The target is a KH domain-containing protein from the Patescibacteria group.

Target sequence: MTIKEYLIKLCKHVGLTEEQFSIELEETDEITSAKLVLPEEESGLFIGYNGETLQALQRLIRVSFFDQLEKKIFKLNVNDYREQQEEQLREKVINIAQKVLETGEAYTFSFLPAHDRFLVHTILSSRENFSGLISESAGEGRDRYLTIRLKTQDEQAKK

Starting minibinder sequence: MSEEVREAMEEIRRIAREEGPERINVGKRRSRESGKPMLVILLIALTEVYAFILEFESEREIEEFLEWLYELERETGVPVSPSPSLRRLR

In silico complex, binder last:
């Protein structure tokens, strides 16, 4: 059974008709990507709170289809959910960065997974107007948080 | 509650206790044929997905079922997560 066949079976098992969904599969040498295209009112079932259901399904497929994936990275998406989450984070980071520049007060995010912490760093490092800011991790383990703050004079001199 | 719902509750409890799924996700629908409210319940384990499609006679029955799910979450530690369409699940 292929990943596409499994996803079709899953959608039918939860009561969707074949006209309600489609599965888009894309493969490169390094990545296998699957997208469930669903009506908006049905997408939440597969996304869950903060995307936690989507992540669980992605993990299940990675484990269940390990041999077929041949060490490729597997990515699962529902509609444009991941794109929307990334754009929302990007907008929030830009607004926070502007506020830190204006007030000088550091901002600490609640928990962010590693991918989101990388995105924050990339946004700050890619924009000239944010060259006076730095992002850094605070805490340890599961209490690790990301802080955006002004660079010190020493940190600015290194540029 | 119907016999189908009670049988599903027994199986959901068994899966939650014995198989330790990493989460239970709940979505709400309306039956196209009967107009009755429905829930779709997903239990996601490491290699298995269990799905239950349950029809209810009323919104009150759904509220009772959700209260039971949250008691099961407290008993087992298996997180219960609503879909975005269910505002009252936590």
């Amino acid at each position: 059974m292929t990943i596409k066949e499994y996803l079709i079976k899953l959608c039918k098992h939860v009561g969707l008709t074949e006209e309600q969904f489609s599965i888009e599969l894309e493969e490169t040498d390094e990545i296998t990507s699957a997208k469930l295209v669903l009506p908006e009112e049905e997408s939440g079932l597969f996304i869950g709170y903060n995307g936690e259901t989507l992540q669980a399904l992605q993990r299940l497929i990675r484990v269940s289809f390990f041999d077929q994936l041949e060490k490729k990275i597997f990515k699962l998406n529902v509609n444009d959910y991941r794109e929307q989450q990334e754009e929302q984070l990007r907008e929030k980071v830009i607004n926070i960065a502007q506020k830190v520049l204006e007030t000088g007060e550091a901002y600490t995010f609640s928990f962010l997974p590693a991918h989101d912490r990388f995105l924050v760093h990339t946004i700050l490092s890619s924009r000239e107007n944010f060259s006076g800011l730095i992002s850094e991790s605070a805490g340890e383990g599961r209490d690790r948080y990301l802080t955006i703050r002004l660079k010190t004079q020493d940190e600015q001199a290194k540029k | 509650m119907s016999e189908e719902v009670r049988e599903a509750m027994e199986e959901i409890r068994r899966i939650a206790r014995e198989e330790g799924p990493e989460r239970i996700n709940v979505g709400k629908r309306r039956s196209r044929e009967s107009g009755k409210p429905m829930l779709v319940i997903l239990l996601i384990a490491l290699t298995e997905v269990y799905a239950f499609i349950l029809e209810f006679e009323s919104e009150r029955e759904i509220e009772e079922f959700l209260e039971w799910l949250y008691e099961l979450e407290r008993e087992t530690g298996v997180p219960v997560s609503p879909s975005p369409s269910l505002r009252r699940l936590r």

All structures and binding outcomes here are computational predictions, and none has been measured.

The binder's E22, on strand 1, touches the target's A56 and forms a salt bridge with its R59, while loop residue L46 meets the target's V63. What does E22W/L46P do to complex formation?

It is predicted to have little effect, so the starting sequence remains the working design. W22 lies against the target's R59 and L60, and P46 only grazes the surface. The tryptophan's broad face may make up for the lost charge pair.

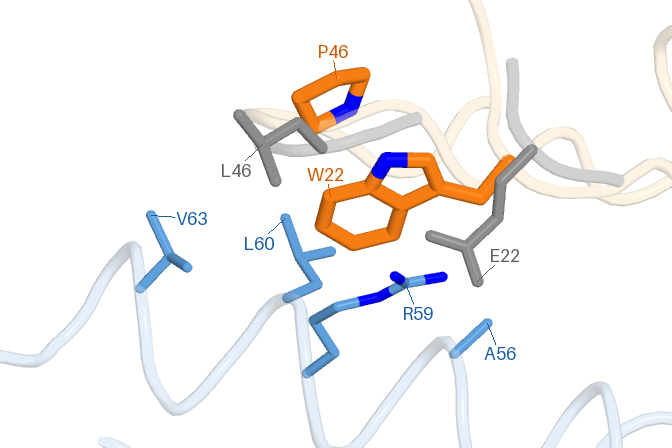
E22W/L46P beside the target's A56, R59, L60 and V63, with old side chains gray, new ones orange and target residues blue. In every panel, a dashed line is a polar contact in that particular model; the text counts only contacts that most of the models share.

On the binder's strand 3, A51 touches the target's H13, and I53 its V14. Would A51D/I53T make a stronger or a weaker candidate?

Weaker, by prediction, and it is set aside. D51 reaches both target residues, but T53 hardly reaches V14. This patch probably prefers nonpolar partners, though either substitution could be responsible.

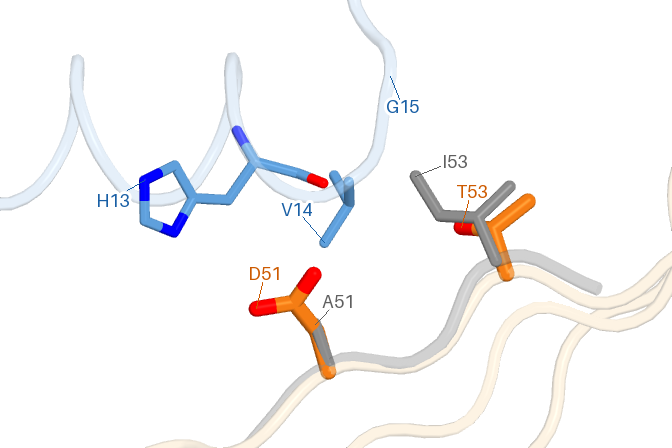
A51D/I53T with the target's H13, V14 and G15.

The binder's R23, on strand 1, rests against the target's E52 and T53, forming a salt bridge with E52. Y50, on strand 3, has no lasting target contact. Is binding enhanced by R23V/Y50F?

Yes, predicted binding is enhanced, and this becomes the working design. V23 just brushes the target's T53 and A56, and F50 stays out of contact. Elsewhere, the binder's L42 gains the target's F46, I44 gains its L60, and S81 hydrogen-bonds to its Y49 backbone. Removing the long arginine may let the sheet settle closer, but neither substitution is tested alone.

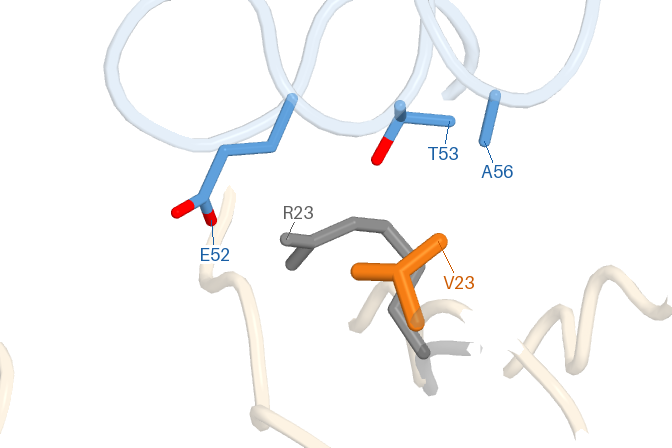
R23V with the target's E52, T53 and A56.

The binder's I44, on strand 2, contacts the target's A56, L57 and L60, while A51 now only skims its H13 and V14. With I44V/A51V, would the complex be more or less stable?

More stable, as modelled, and both substitutions join the working design. V44 keeps the target's A56 and L57 but releases L60, and V51 sits firmly against its H13 and V14. Trimming one side chain and enlarging another plausibly evens out the fit, and valine suits a strand.

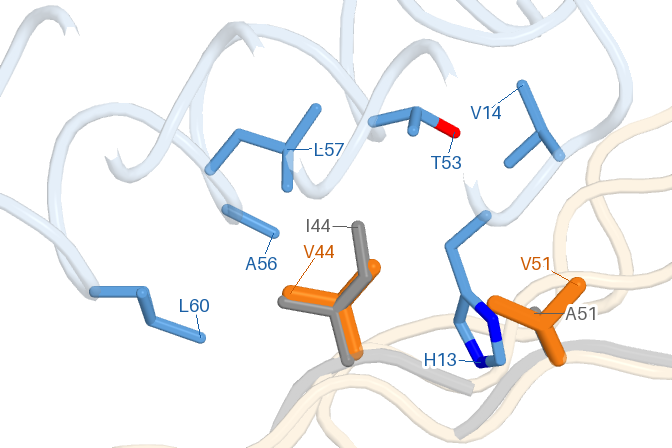
I44V/A51V with the target's H13, V14, A56, L57 and L60.

The binder's L46 touches the target's V63, and S81, on strand 4, hydrogen-bonds to the target's E52 and Y49 backbone. Is L46Q/S81N a gain or a loss for binding?

The prediction is a wash, and neither is kept. Q46 makes only glancing contact. N81 retains the bond to the target's E52 and leans on Y49 without the backbone bond, perhaps an even trade.

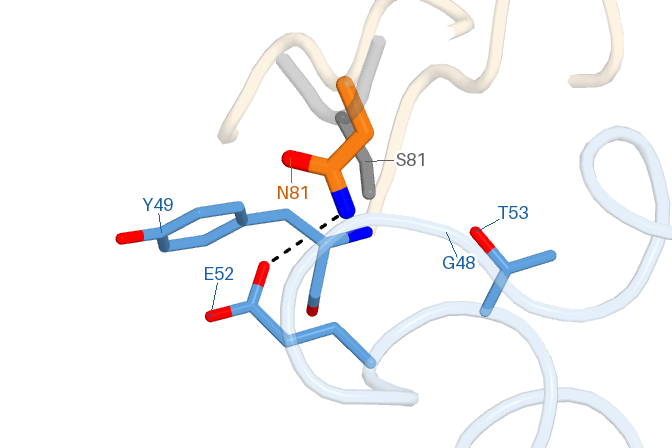
S81N with the target's G48, Y49, E52 and T53.

The binder's V40, on strand 2, meets the target's L45, and I53 meets its V14. How does V40I/I53L affect complex formation?

No real change is predicted, and the working design stands. I40 reaches the target's V14 as well as L45, and L53 still touches V14. These conservative substitutions probably preserve much the same hydrophobic surface.

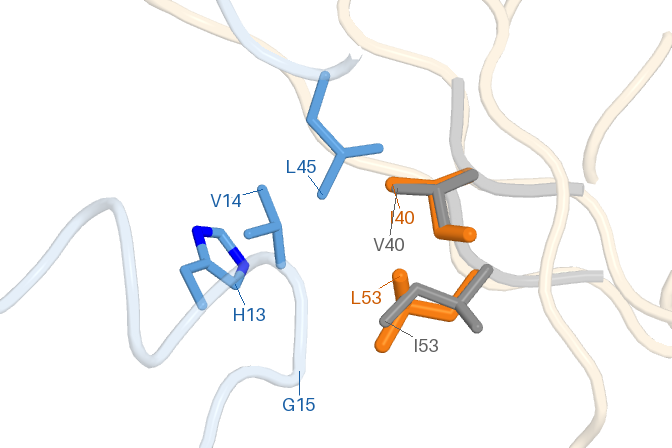
V40I/I53L with the target's H13, V14, G15 and L45.

The binder's E22 pairs with the target's R59 and touches its A56, while loop residue R32 has no regular partner there. Is E22K/R32M a stronger or a weaker candidate?

Neither; it is computed to be equivalent and is not adopted. K22 and M32 make no lasting target contact, but the binder's P21 picks up the target's R59, and V23 its A56. Even charge reversal is tolerated, suggesting that this salt bridge is dispensable.

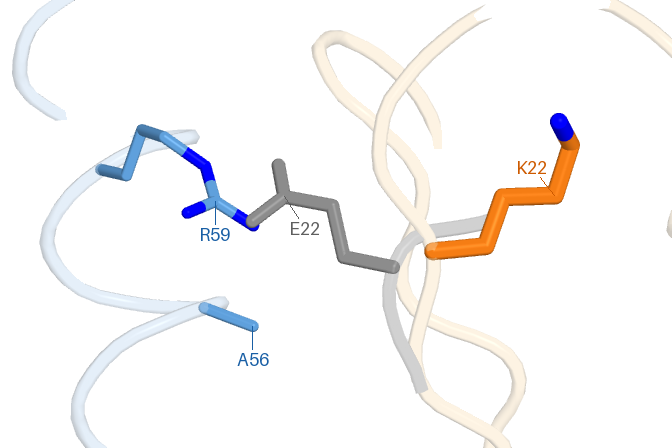
E22K with the target's A56 and R59.

The binder's K28, on strand 1, does not consistently touch the target, and loop residue E48 only grazes the target's L60. Does K28Y/E48G enhance binding?

No, predicted binding is essentially unaltered, and the pair is dropped. Y28 finds no partner, and G48 remains at the fringe of the target's L60. Both positions seem peripheral.

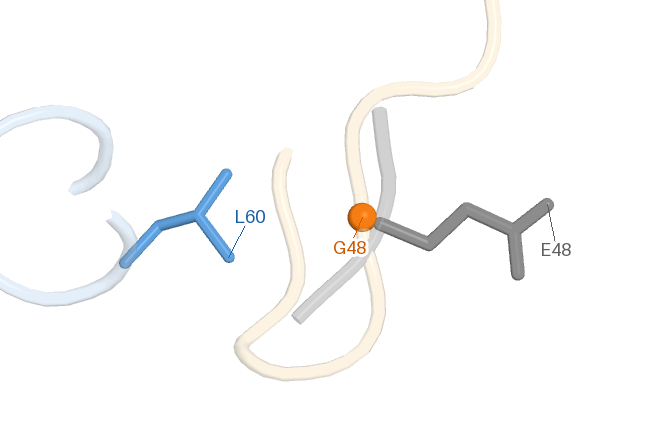
E48G with the target's L60.

The next step, E48G/L89F, combines the same substitution near the target's L60 with one at the binder's L89, a loop residue without lasting target contact. Would the complex be more or less stable?

About equally stable in the model, so nothing is carried forward. G48 again skims the target, and F89 stays unengaged. The binder's L46 loses the target's V63, a contact that appears to matter little.

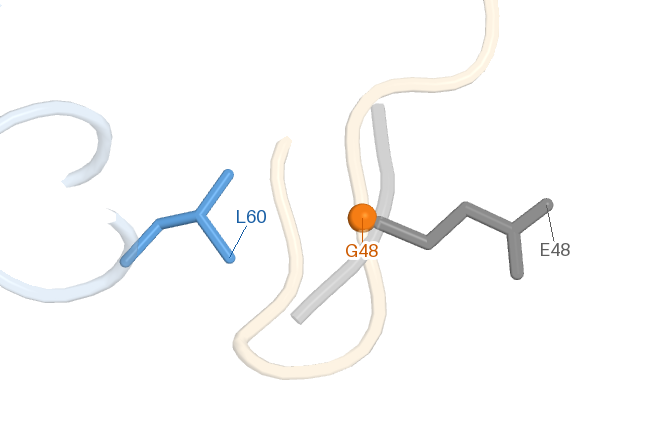
E48G beside the target's L60.

E22M/S81N alters the binder's salt bridge partner for the target's R59 and the serine bonded to its Y49 and E52. Is that a gain or a loss?

Neither is predicted, and the working design stays. M22 lies along the target's A56 and R59, while N81 touches its Y49 and bonds to E52. Nonpolar contact apparently serves as well as charge at position 22.

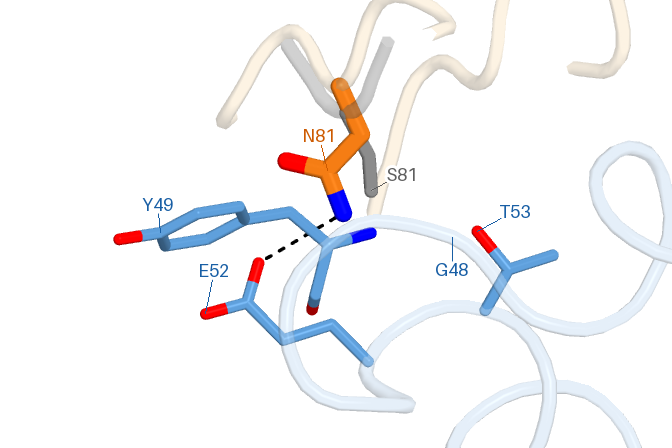
S81N beside the target's G48, Y49, E52 and T53.

In the binder's loops, R32 lacks a target partner and P79 lightly brushes the target's E52. What would you expect of R32I/P79M?

Complex formation is predicted to be unaffected, and neither is retained. I32 remains unengaged, while M79 makes fuller contact with the target's E52. A nonpolar side chain probably gains little beside a charged one.

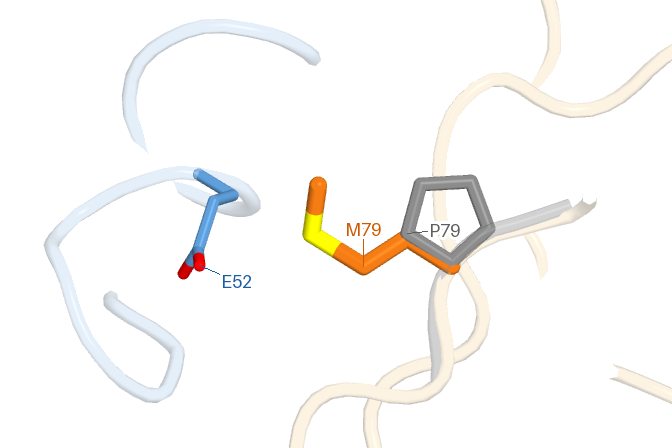
P79M with the target's E52.

The binder's I53 rests on the target's V14, and P82, on strand 4, just reaches its Y49. Would I53K/P82K be a stronger or a weaker candidate?

It is modelled as equivalent and left behind. K53 hydrogen-bonds to the target's H13 backbone, which may offset the lost hydrophobic contact. K82 still hardly touches the target's Y49.

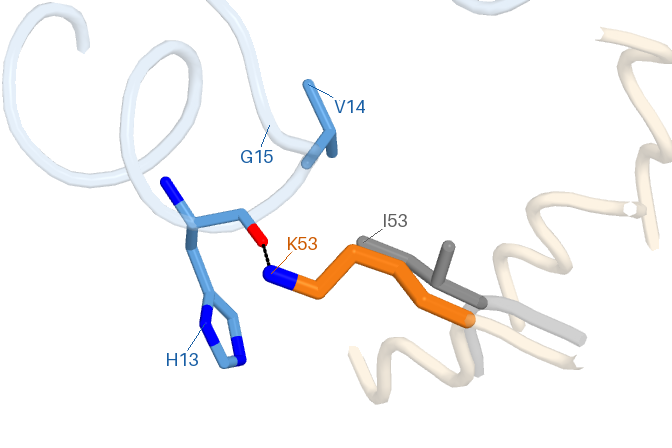
I53K with the target's H13, V14 and G15.

The binder's R29, on strand 1, hydrogen-bonds to the target's V14 backbone and forms a salt bridge with its E42. V44 sits against the target's A56 and L57. Is binding enhanced by R29G/V44L?

No, predicted binding is greatly diminished, and the pair is rejected. G29 loses both interactions, while L44 adds the target's T53. Losing the arginine, loosening a strand with glycine and crowding the interface with leucine could all contribute; this step cannot separate them.

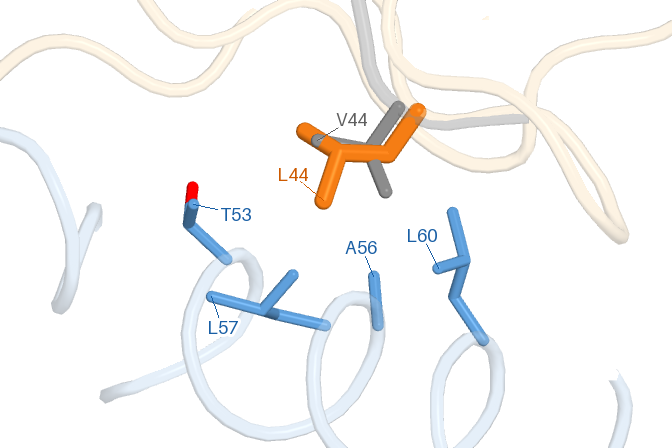
V44L with the target's T53, A56, L57 and L60.

The binder's E22 contacts the target's A56 and R59, whereas loop residue E33 has no persistent target contact. Would E22D/E33K make the complex more or less stable?

Computed stability is about equal, and the working design is unchanged. The shorter D22 keeps only the salt bridge to the target's R59, and K33 finds no partner. Position 22 again looks permissive.

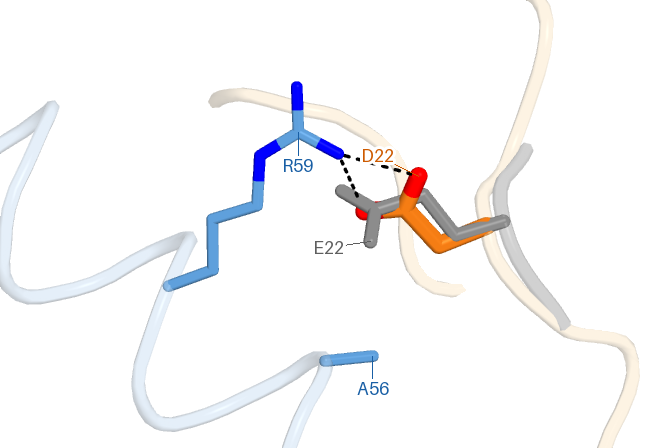
E22D with the target's A56 and R59.

The binder's R29 links to the target's V14 and E42, and loop residue R87 lies against its Y49. Is R29L/R87H a gain or a loss for binding?

A predicted loss, so it is discarded. L29 touches the target's L45 but makes neither polar link, and H87 disengages. Earlier steps shed the R87 contact without evident cost, which points toward R29, though it does not prove the case.

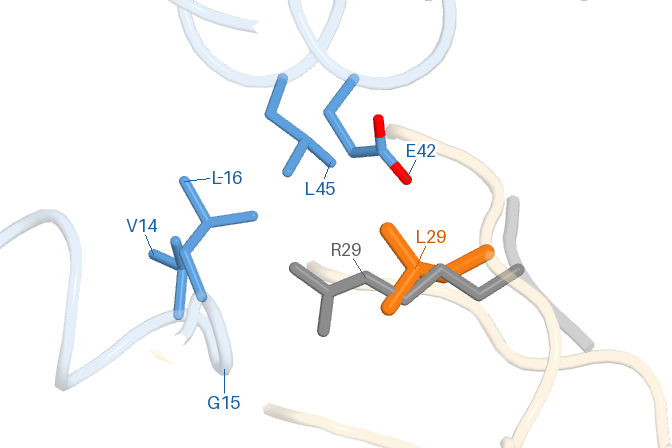
R29L with the target's V14, G15, L16, E42 and L45.

The binder's loop residue A45 grazes the target's L60, and V51 sits against its H13 and V14. What does A45Y/V51L do to complex formation?

Complex formation is predicted to be disfavoured, and the pair is not kept. Both new residues have the same partners as the old. Elsewhere, the binder's V23, N25 and L42 lose contacts while R29 and V40 gain some. Added bulk may shift the sheet, but the contacts give no clear explanation.

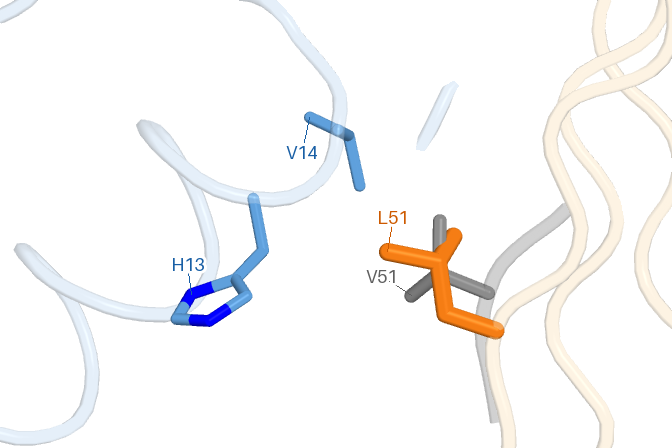
V51L with the target's H13 and V14.

The best design overall carries R23V/Y50F and I44V/A51V, and is predicted to bind better than the start, with a confidently modelled interface.

Final sequence: MSEEVREAMEEIRRIAREEGPEVINVGKRRSRESGKPMLVILLVALTEVFVFILEFESEREIEEFLEWLYELERETGVPVSPSPSLRRLR

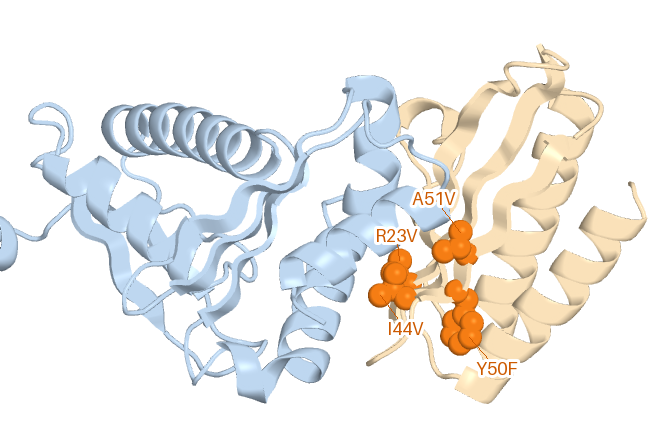
The whole final complex, with the target pale blue, the binder pale orange and side chains that differ from the start as orange spheres.

Against this target, the predictions favour a sheet of compact hydrophobic side chains laid across the helices. The binder's V44 meets the target's A56 and L57, V51 its H13 and V14, and V23 its E52 and T53, although each valine's support comes from a paired substitution. Around them, the binder's V40, L42, V49 and I53 cover the target's L45, F46, L10 and V14.

The favoured design also keeps polar links: arginine at binder position 29 for the target's E42 and V14 backbone, N25 for its G44 and L45 backbone and T53, and a small hydrogen-bonding residue at 81 for its E52. Binder positions 22, 46 and 48 appear tolerant. The changes to avoid, each implicated as part of a pair, are replacing R29, putting aspartate at 51 with threonine at 53, and adding bulk beyond the final residues at 44, 45 and 51.